# Tuning a minibinder against GrpE

The target is GrpE from an unclassified euryarchaeote: MIEGKFRPINVKGEDEGVQDDPLEQEQDLEGRVKDLENELQYAKAEIANVGQRAARDRTESLRYGGSSLARRIIPIFDLLEKAVEVSDSDGANGSIIEGVKLTLENLRMSFEAEGISEIEALGKVFDPTCMEAIATIPCPDDKEPGSVVEVIESGYRMHERILRASRVVVAEGDP

The starting binder has 70 residues: DDLEEELEEAIDELKELIEELLELFEDEDGDDDEKERAFRKIARQFQKVKDLFMRVLAERARRFRRRSRR

Structure prediction before any mutation:
Amino acid sequence: MIEGKFRPINVKGEDEGVQDDPLEQEQDLEGRVKDLENELQYAKAEIANVGQRAARDRTESLRYGGSSLARRIIPIFDLLEKAVEVSDSDGANGSIIEGVKLTLENLRMSFEAEGISEIEALGKVFDPTCMEAIATIPCPDDKEPGSVVEVIESGYRMHERILRASRVVVAEGDP
Amino acid sequence: DDLEEELEEAIDELKELIEELLELFEDEDGDDDEKERAFRKIARQFQKVKDLFMRVLAERARRFRRRSRR
């Protein structure tokens, strides 16, 4: 067992060290100056590294600051579009329906201003990084194999970040 | 944040109102006055959600500017 938590005070202090030797004092001071210079260079490098990280974090915060809120509102677009569709076919509430459509368009414009946009999936080659295939069908004559033939639920992105994948039906085959 | 919490509650209420409307349309003999009232509730609630969303975005922009000055 090594007892490292207590050591006697050594009042004679390993006097072989010659604390009064001018040459050793000068060498000790030179060593301390070199150590401080190294610490200063390390601190300067760390400040620069912190500054670079802060700048990157700030840029990402500006680009993605509303993404959590957008993820909560996006499902409402699908539900509202369905509600408008079924109500519009009924013929009632014409001016109220137009008001909701206008409000929905204004909200979409606000999304675009924040960098949020709908993923264009229809007719594109299926891309699993931003789409989820929920079914496949035999390739229609007028479609390409491996392409999206129907969008069941629209996906959204904020700049490069996918907020929600599109849910799609894909034509069988390789593009 | 009280404003974001209010927005979340408003979104949940809007979802419930839309689901109620859609259930009315699943009943082929549904009452037209009831459908109309349900859609009016949705329209009012959607305007509230939109207004809250815009206020939350403005508040987040203010908080970001304060942090960036530190």

The site is largely helical and hydrophobic. Binder helix 1 runs along target R72, I76, L79 and V86, while helix 2 stretches from target I96, past T103 and L69, to R58. All structures and binding effects described here are predicted rather than measured.

Each mutant is compared with the baseline, the best design so far.

## 1. F46N/L57I/A61K

F46N/L57I/A61K ranks worse than the start. Binder F46 lies against target L80, V100, T103, L104 and L107, whereas the smaller, polar asparagine reaches only T103. Binder I57 still touches target E114, and K61 adds a salt bridge to it. The lost hydrophobic packing may outweigh that gain.

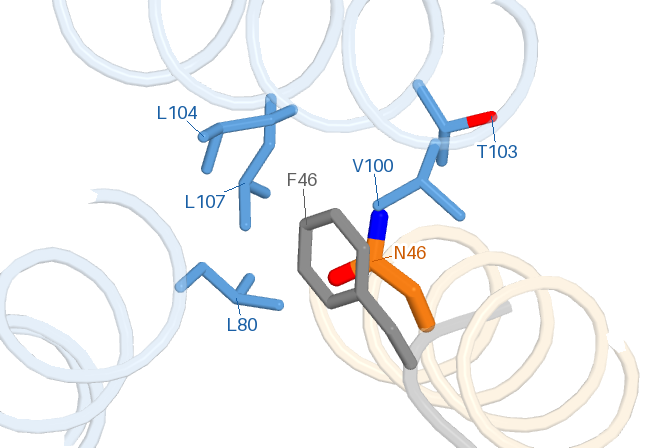
F46N near target L80, V100, T103 and L107, with the old side chain gray, the new one orange and target residues blue. In every panel, a dashed line is a polar contact in that particular model; the text goes by what most predictions agree on, which may be fewer bonds.

## 2. I18V/Q47H/S68D

Computed binding goes down sharply with I18V/Q47H/S68D. In the baseline, binder I18 meets target L79 and L80, Q47 hydrogen-bonds to target T103, and S68 grazes target R58. The mutant cannot be placed reliably, so thinner packing or a broken hydrogen bond is only a possible explanation.

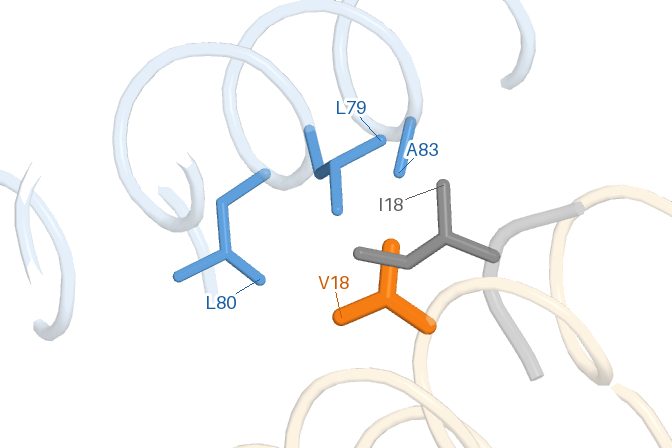
I18V beside target L79, L80 and A83.

## 3. K15W/F39Q

The K15W/F39Q mutant ranks worse. Tryptophan extends the contact with target I76 to P75 and L79. Glutamine hydrogen-bonds to target S87 and keeps I96, but gives up the phenylalanine's contacts with A83, V84, I97 and V100. An amide probably suits this greasy patch less well than a ring.

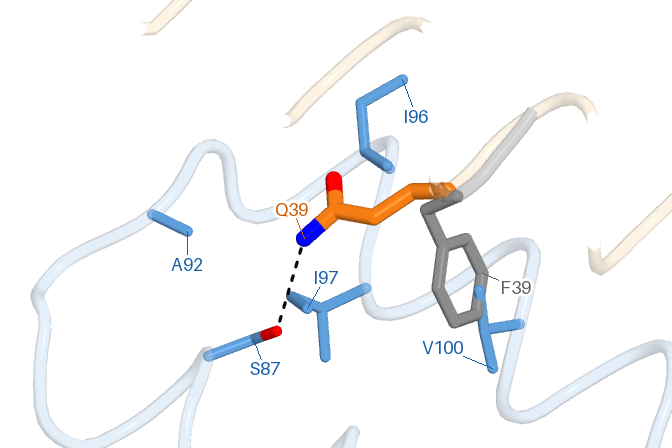
F39Q near target S87, I96, I97 and V100, with the old binder laid onto the new pose.

## 4. L14E/K35Q/E36M

L14E/K35Q/E36M ranks far worse and yields no dependable pose. Beforehand, binder L14 rests on target I76, while K35 and E36 lie by target N93. Putting a carboxylate against isoleucine could be costly, though that substitution is not tested alone.

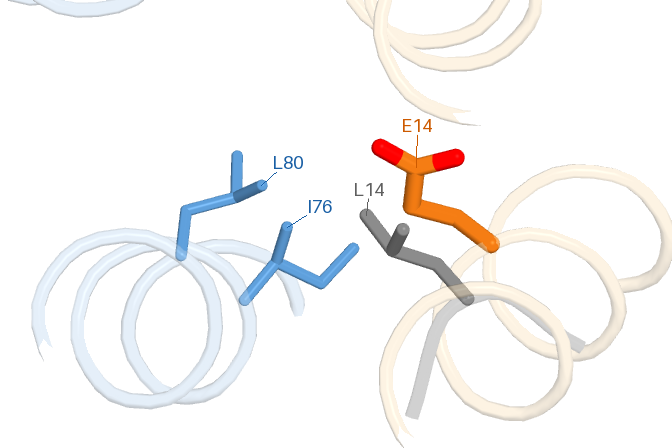
L14E beside target I76 and L80.

## 5. F39A/A43L

With F39A/A43L, computed binding drops steeply, and the binder's placement becomes uncertain. Alanine removes the ring that spans the target from A83 to V100. Binder A43 only brushes target I96 and V100, and a larger leucine there apparently cannot compensate.

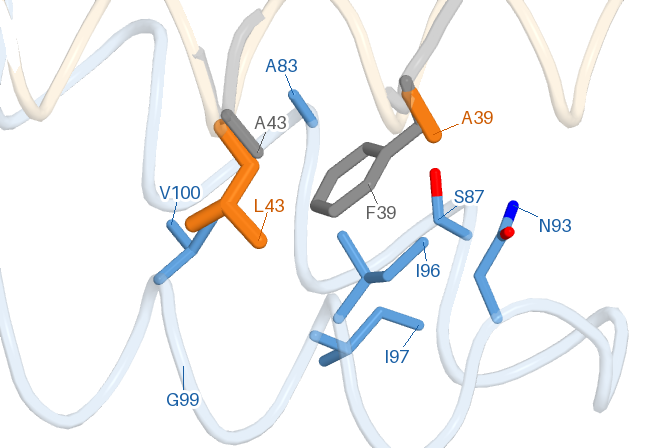
F39A/A43L laid onto the baseline pose, near target A83, S87, I96 and V100.

## 6. I18L/F39L/F53K

The ranking is far worse for I18L/F39L/F53K, whose contacts cannot be assigned reliably. Both leucines preserve hydrophobicity but alter shape. Lysine brings a charge to where binder F53 meets target L69, I73, L107 and F111, plausibly the harshest of these changes.

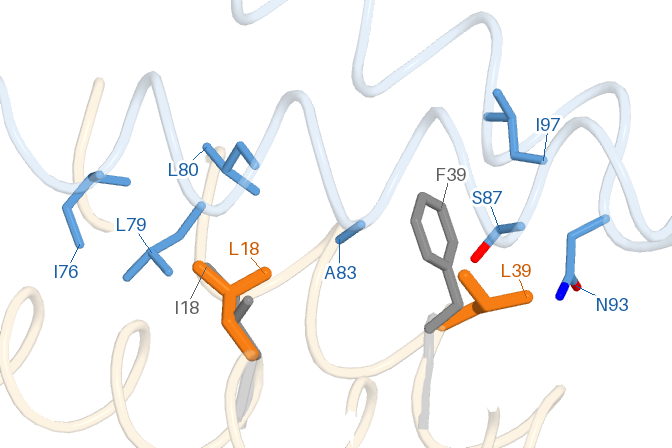
F39L and I18L laid onto the baseline pose, near target L79, L80, A83 and I97.

## 7. E36M/S68E

E36M/S68E sends computed binding far down, leaving no trustworthy pose. Binder E36 touches target N93, and binder S68 hardly reaches target R58. These peripheral contacts do not explain so large a loss.

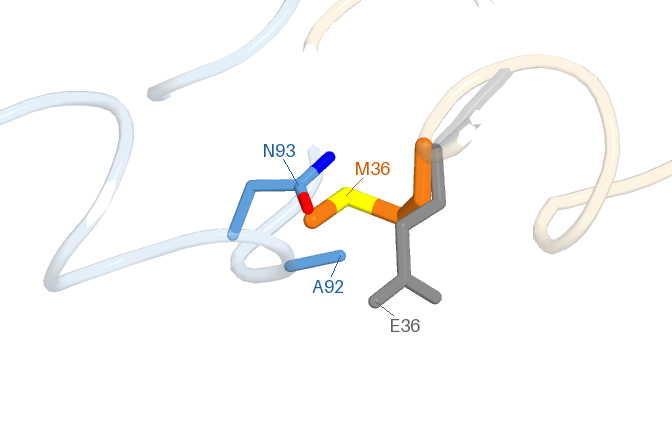
E36M laid onto the baseline pose, beside target A92 and N93.

## 8. L22I/D32F

Computed binding goes up sharply with L22I/D32F, which becomes the baseline. Binder D32 sits near the like charge of target D90; phenylalanine removes that pairing and lies against target A92 and I96. Binder I22 keeps the leucine's contact with target K82 and adds L79 and A83.

The pose also shifts, bringing binder K15 onto target P75 and L79 while binder I11 leaves target I76. Less repulsion and more hydrophobic contact may both help, but neither substitution can be credited alone.

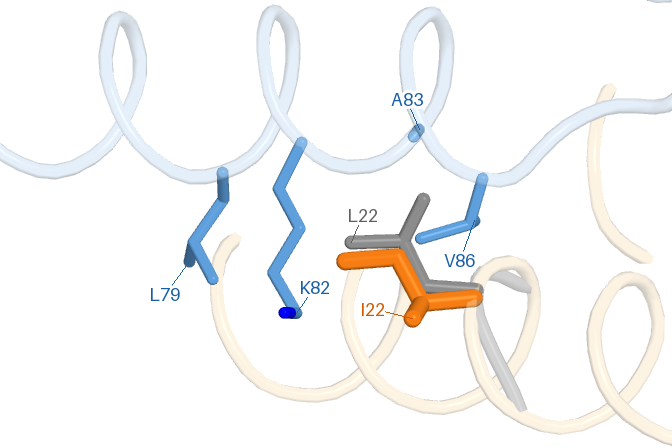
L22I near target L79, K82, A83 and V86, with the old binder laid onto the new pose.

## 9. I11V/I18R/F53I

Against the new baseline, I11V/I18R/F53I ranks far worse, with no convincing docked arrangement. Arginine puts a charge where binder I18 nestles among target I76, L79 and L80, a likely mismatch. The other substitutions shrink side chains that both touch target I73.

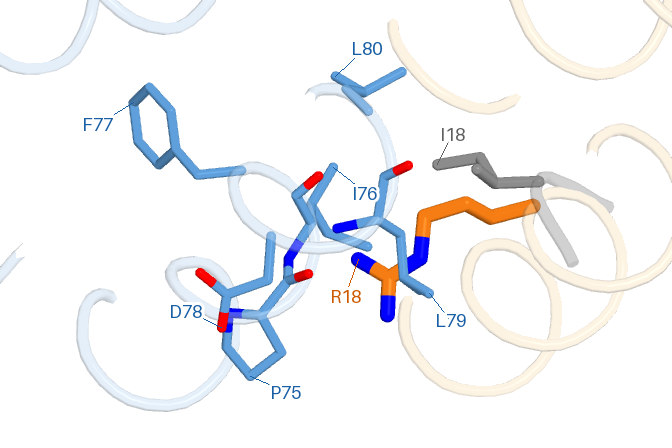
I18R laid onto the baseline pose, near target I76, L79 and L80.

## 10. K15R/L21F/R69E

K15R/L21F/R69E lowers computed binding. Arginine keeps target L79 but loses P75 and I76, and binder position 69 makes no lasting contact either way. Binder F21 gains packing against target A83, I96 and V100, while binder F25 loses A83 and I96, suggesting that the rings compete for one surface.

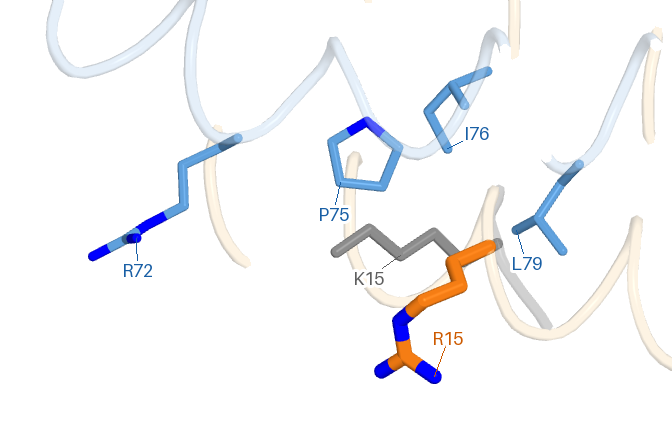
K15R beside target P75, I76 and L79.

## 11. E26K/R60L

The E26K/R60L pair ranks far worse. Binder R60 hydrogen-bonds to the backbone of target G65 and leans on L69; leucine's side chain cannot form that bond and scarcely reaches the target. Binder position 26 also loosens its contact with target V86, so either substitution could be responsible.

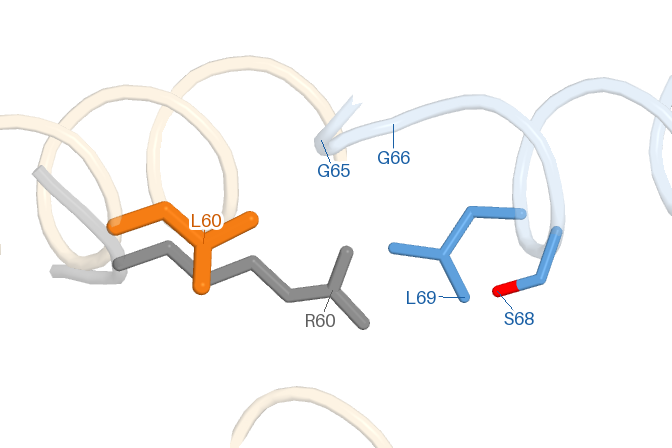
R60L near target G65, S68 and L69.

## 12. I11W/S68D

Computed binding falls a long way with I11W/S68D, and no reliable pose emerges. Tryptophan may be too bulky where binder I11 meets target I73. Binder S68 hydrogen-bonds to target R58 in this baseline. Although aspartate might seem to suit an arginine, every mutant with an acid here fares badly, always alongside other substitutions.

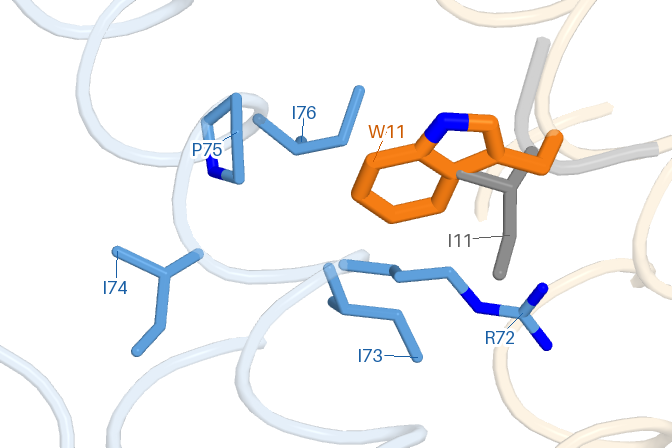
I11W beside target R72, I73 and I76.

## 13. L7F/F25L/F46N

L7F/F25L/F46N ranks better and is carried forward. Binder F7 reaches beyond target L69 to R72 and I73. Binder L25 retains target V86, N93 and I96 but releases A83 and S87. Binder N46 keeps only target T103, while binder K50 takes up contact with target L107.

F46N also appears in mutant 1, which ranks worse. The ring covers less hydrophobic surface after the pose shift, so it may now be cheaper to lose, or its companions may mask the cost.

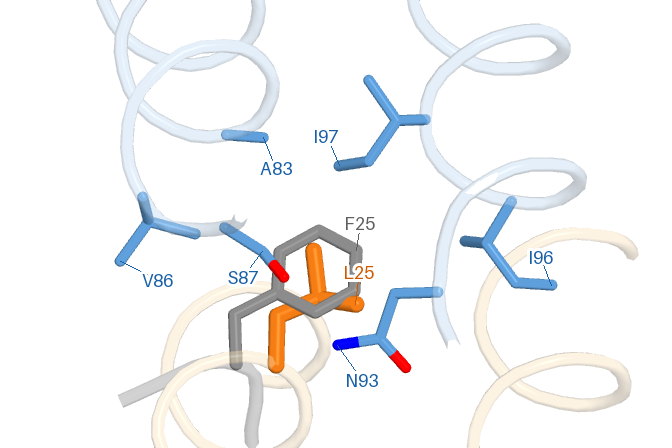
F25L near target A83, V86, N93 and I96.

## 14. F53Y/F64Y

Computed binding is essentially unchanged by F53Y/F64Y, so the baseline stays. Binder Y53 keeps the contacts with target L69, F111 and E114. Binder Y64 gains a hydrogen bond to the backbone of target R58 but loses L62. The added hydroxyls seem tolerated without net benefit.

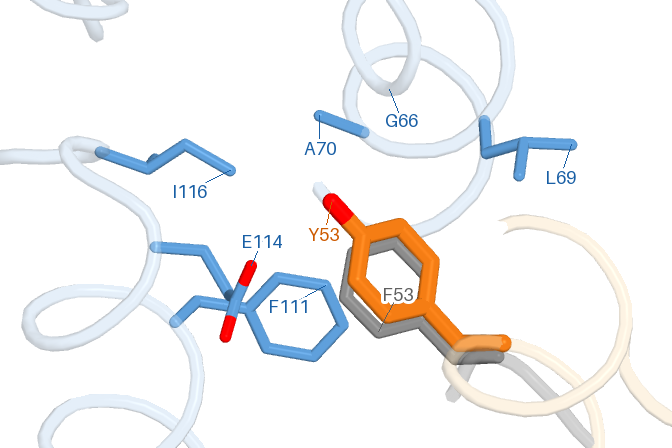
F53Y beside target L69, F111 and E114.

## 15. L14K/L57Y

L14K/L57Y comes out worse in the ranking. Lysine still touches target I76, but brings a charge near a nonpolar surface. Tyrosine trades the leucine's contacts with target L69 and E114 for S61, Y64 and G66. Contacts with target T103 and L107 also disappear, hinting that the binder sits less snugly.

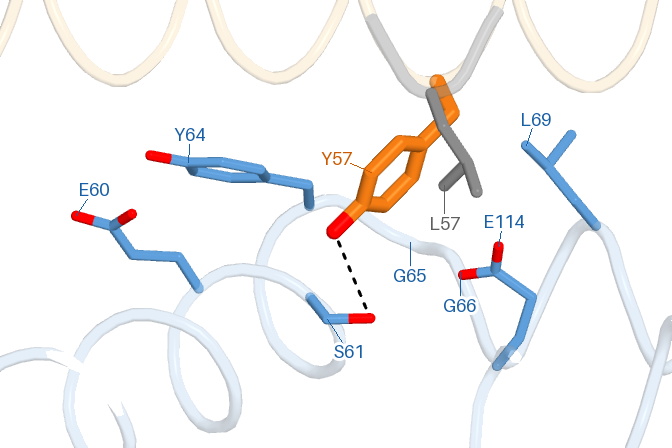
L57Y among target S61, Y64, G66, L69 and E114.

## 16. A43R/A61K

A43R/A61K ranks about level with the baseline and is not kept. Neither alanine steadily contacts the target. Arginine only skims target T103, while lysine touches target L62 and forms a salt bridge with E114. Binder F64 meanwhile loses target R58. That loss, or the cost of pulling charges from water, may cancel the gain.

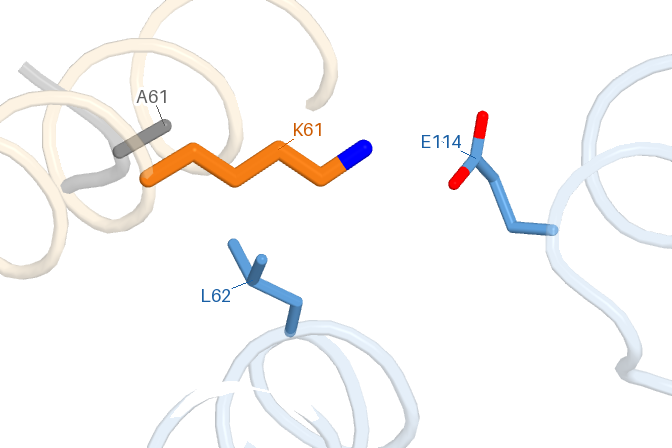
A61K beside target L62 and E114.

## What GrpE wants from a binder

The best design is mutant 13, which carries L7F/L22I/F25L/D32F/F46N, ranks far better than the start and has a confidently predicted interface.

Its sequence is: DDLEEEFEEAIDELKELIEELIELLEDEDGDFDEKERAFRKIARQNQKVKDLFMRVLAERARRFRRRSRR

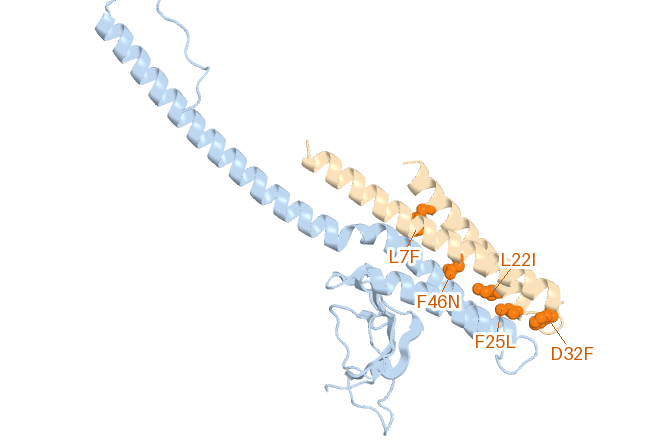
The final complex, with the target pale blue, the binder pale orange and side chains that differ from the start as orange spheres.

The predictions favor a hydrophobic stripe on binder helix 1, with F7, I11, L14, I18, I22 and L25 following the target from L69 to V86. On helix 2, they favor F32 and F39 against target I96, an aromatic ring at 53 and leucine at 57 over target L69, and R60 bonded to the backbone of target G65. Binder position 46 can be polar in the final setting.

Because substitutions are always tested in groups, the warnings are inferences. The predictions disfavor charges at binder positions 14, 18 and 53, an acid facing target D90 or at binder position 68, and removing binder F39 or R60. Large rings at binder positions 11, 21 and 57 also accompany losses, and an added salt bridge to target E114 brings no evident gain in computed binding.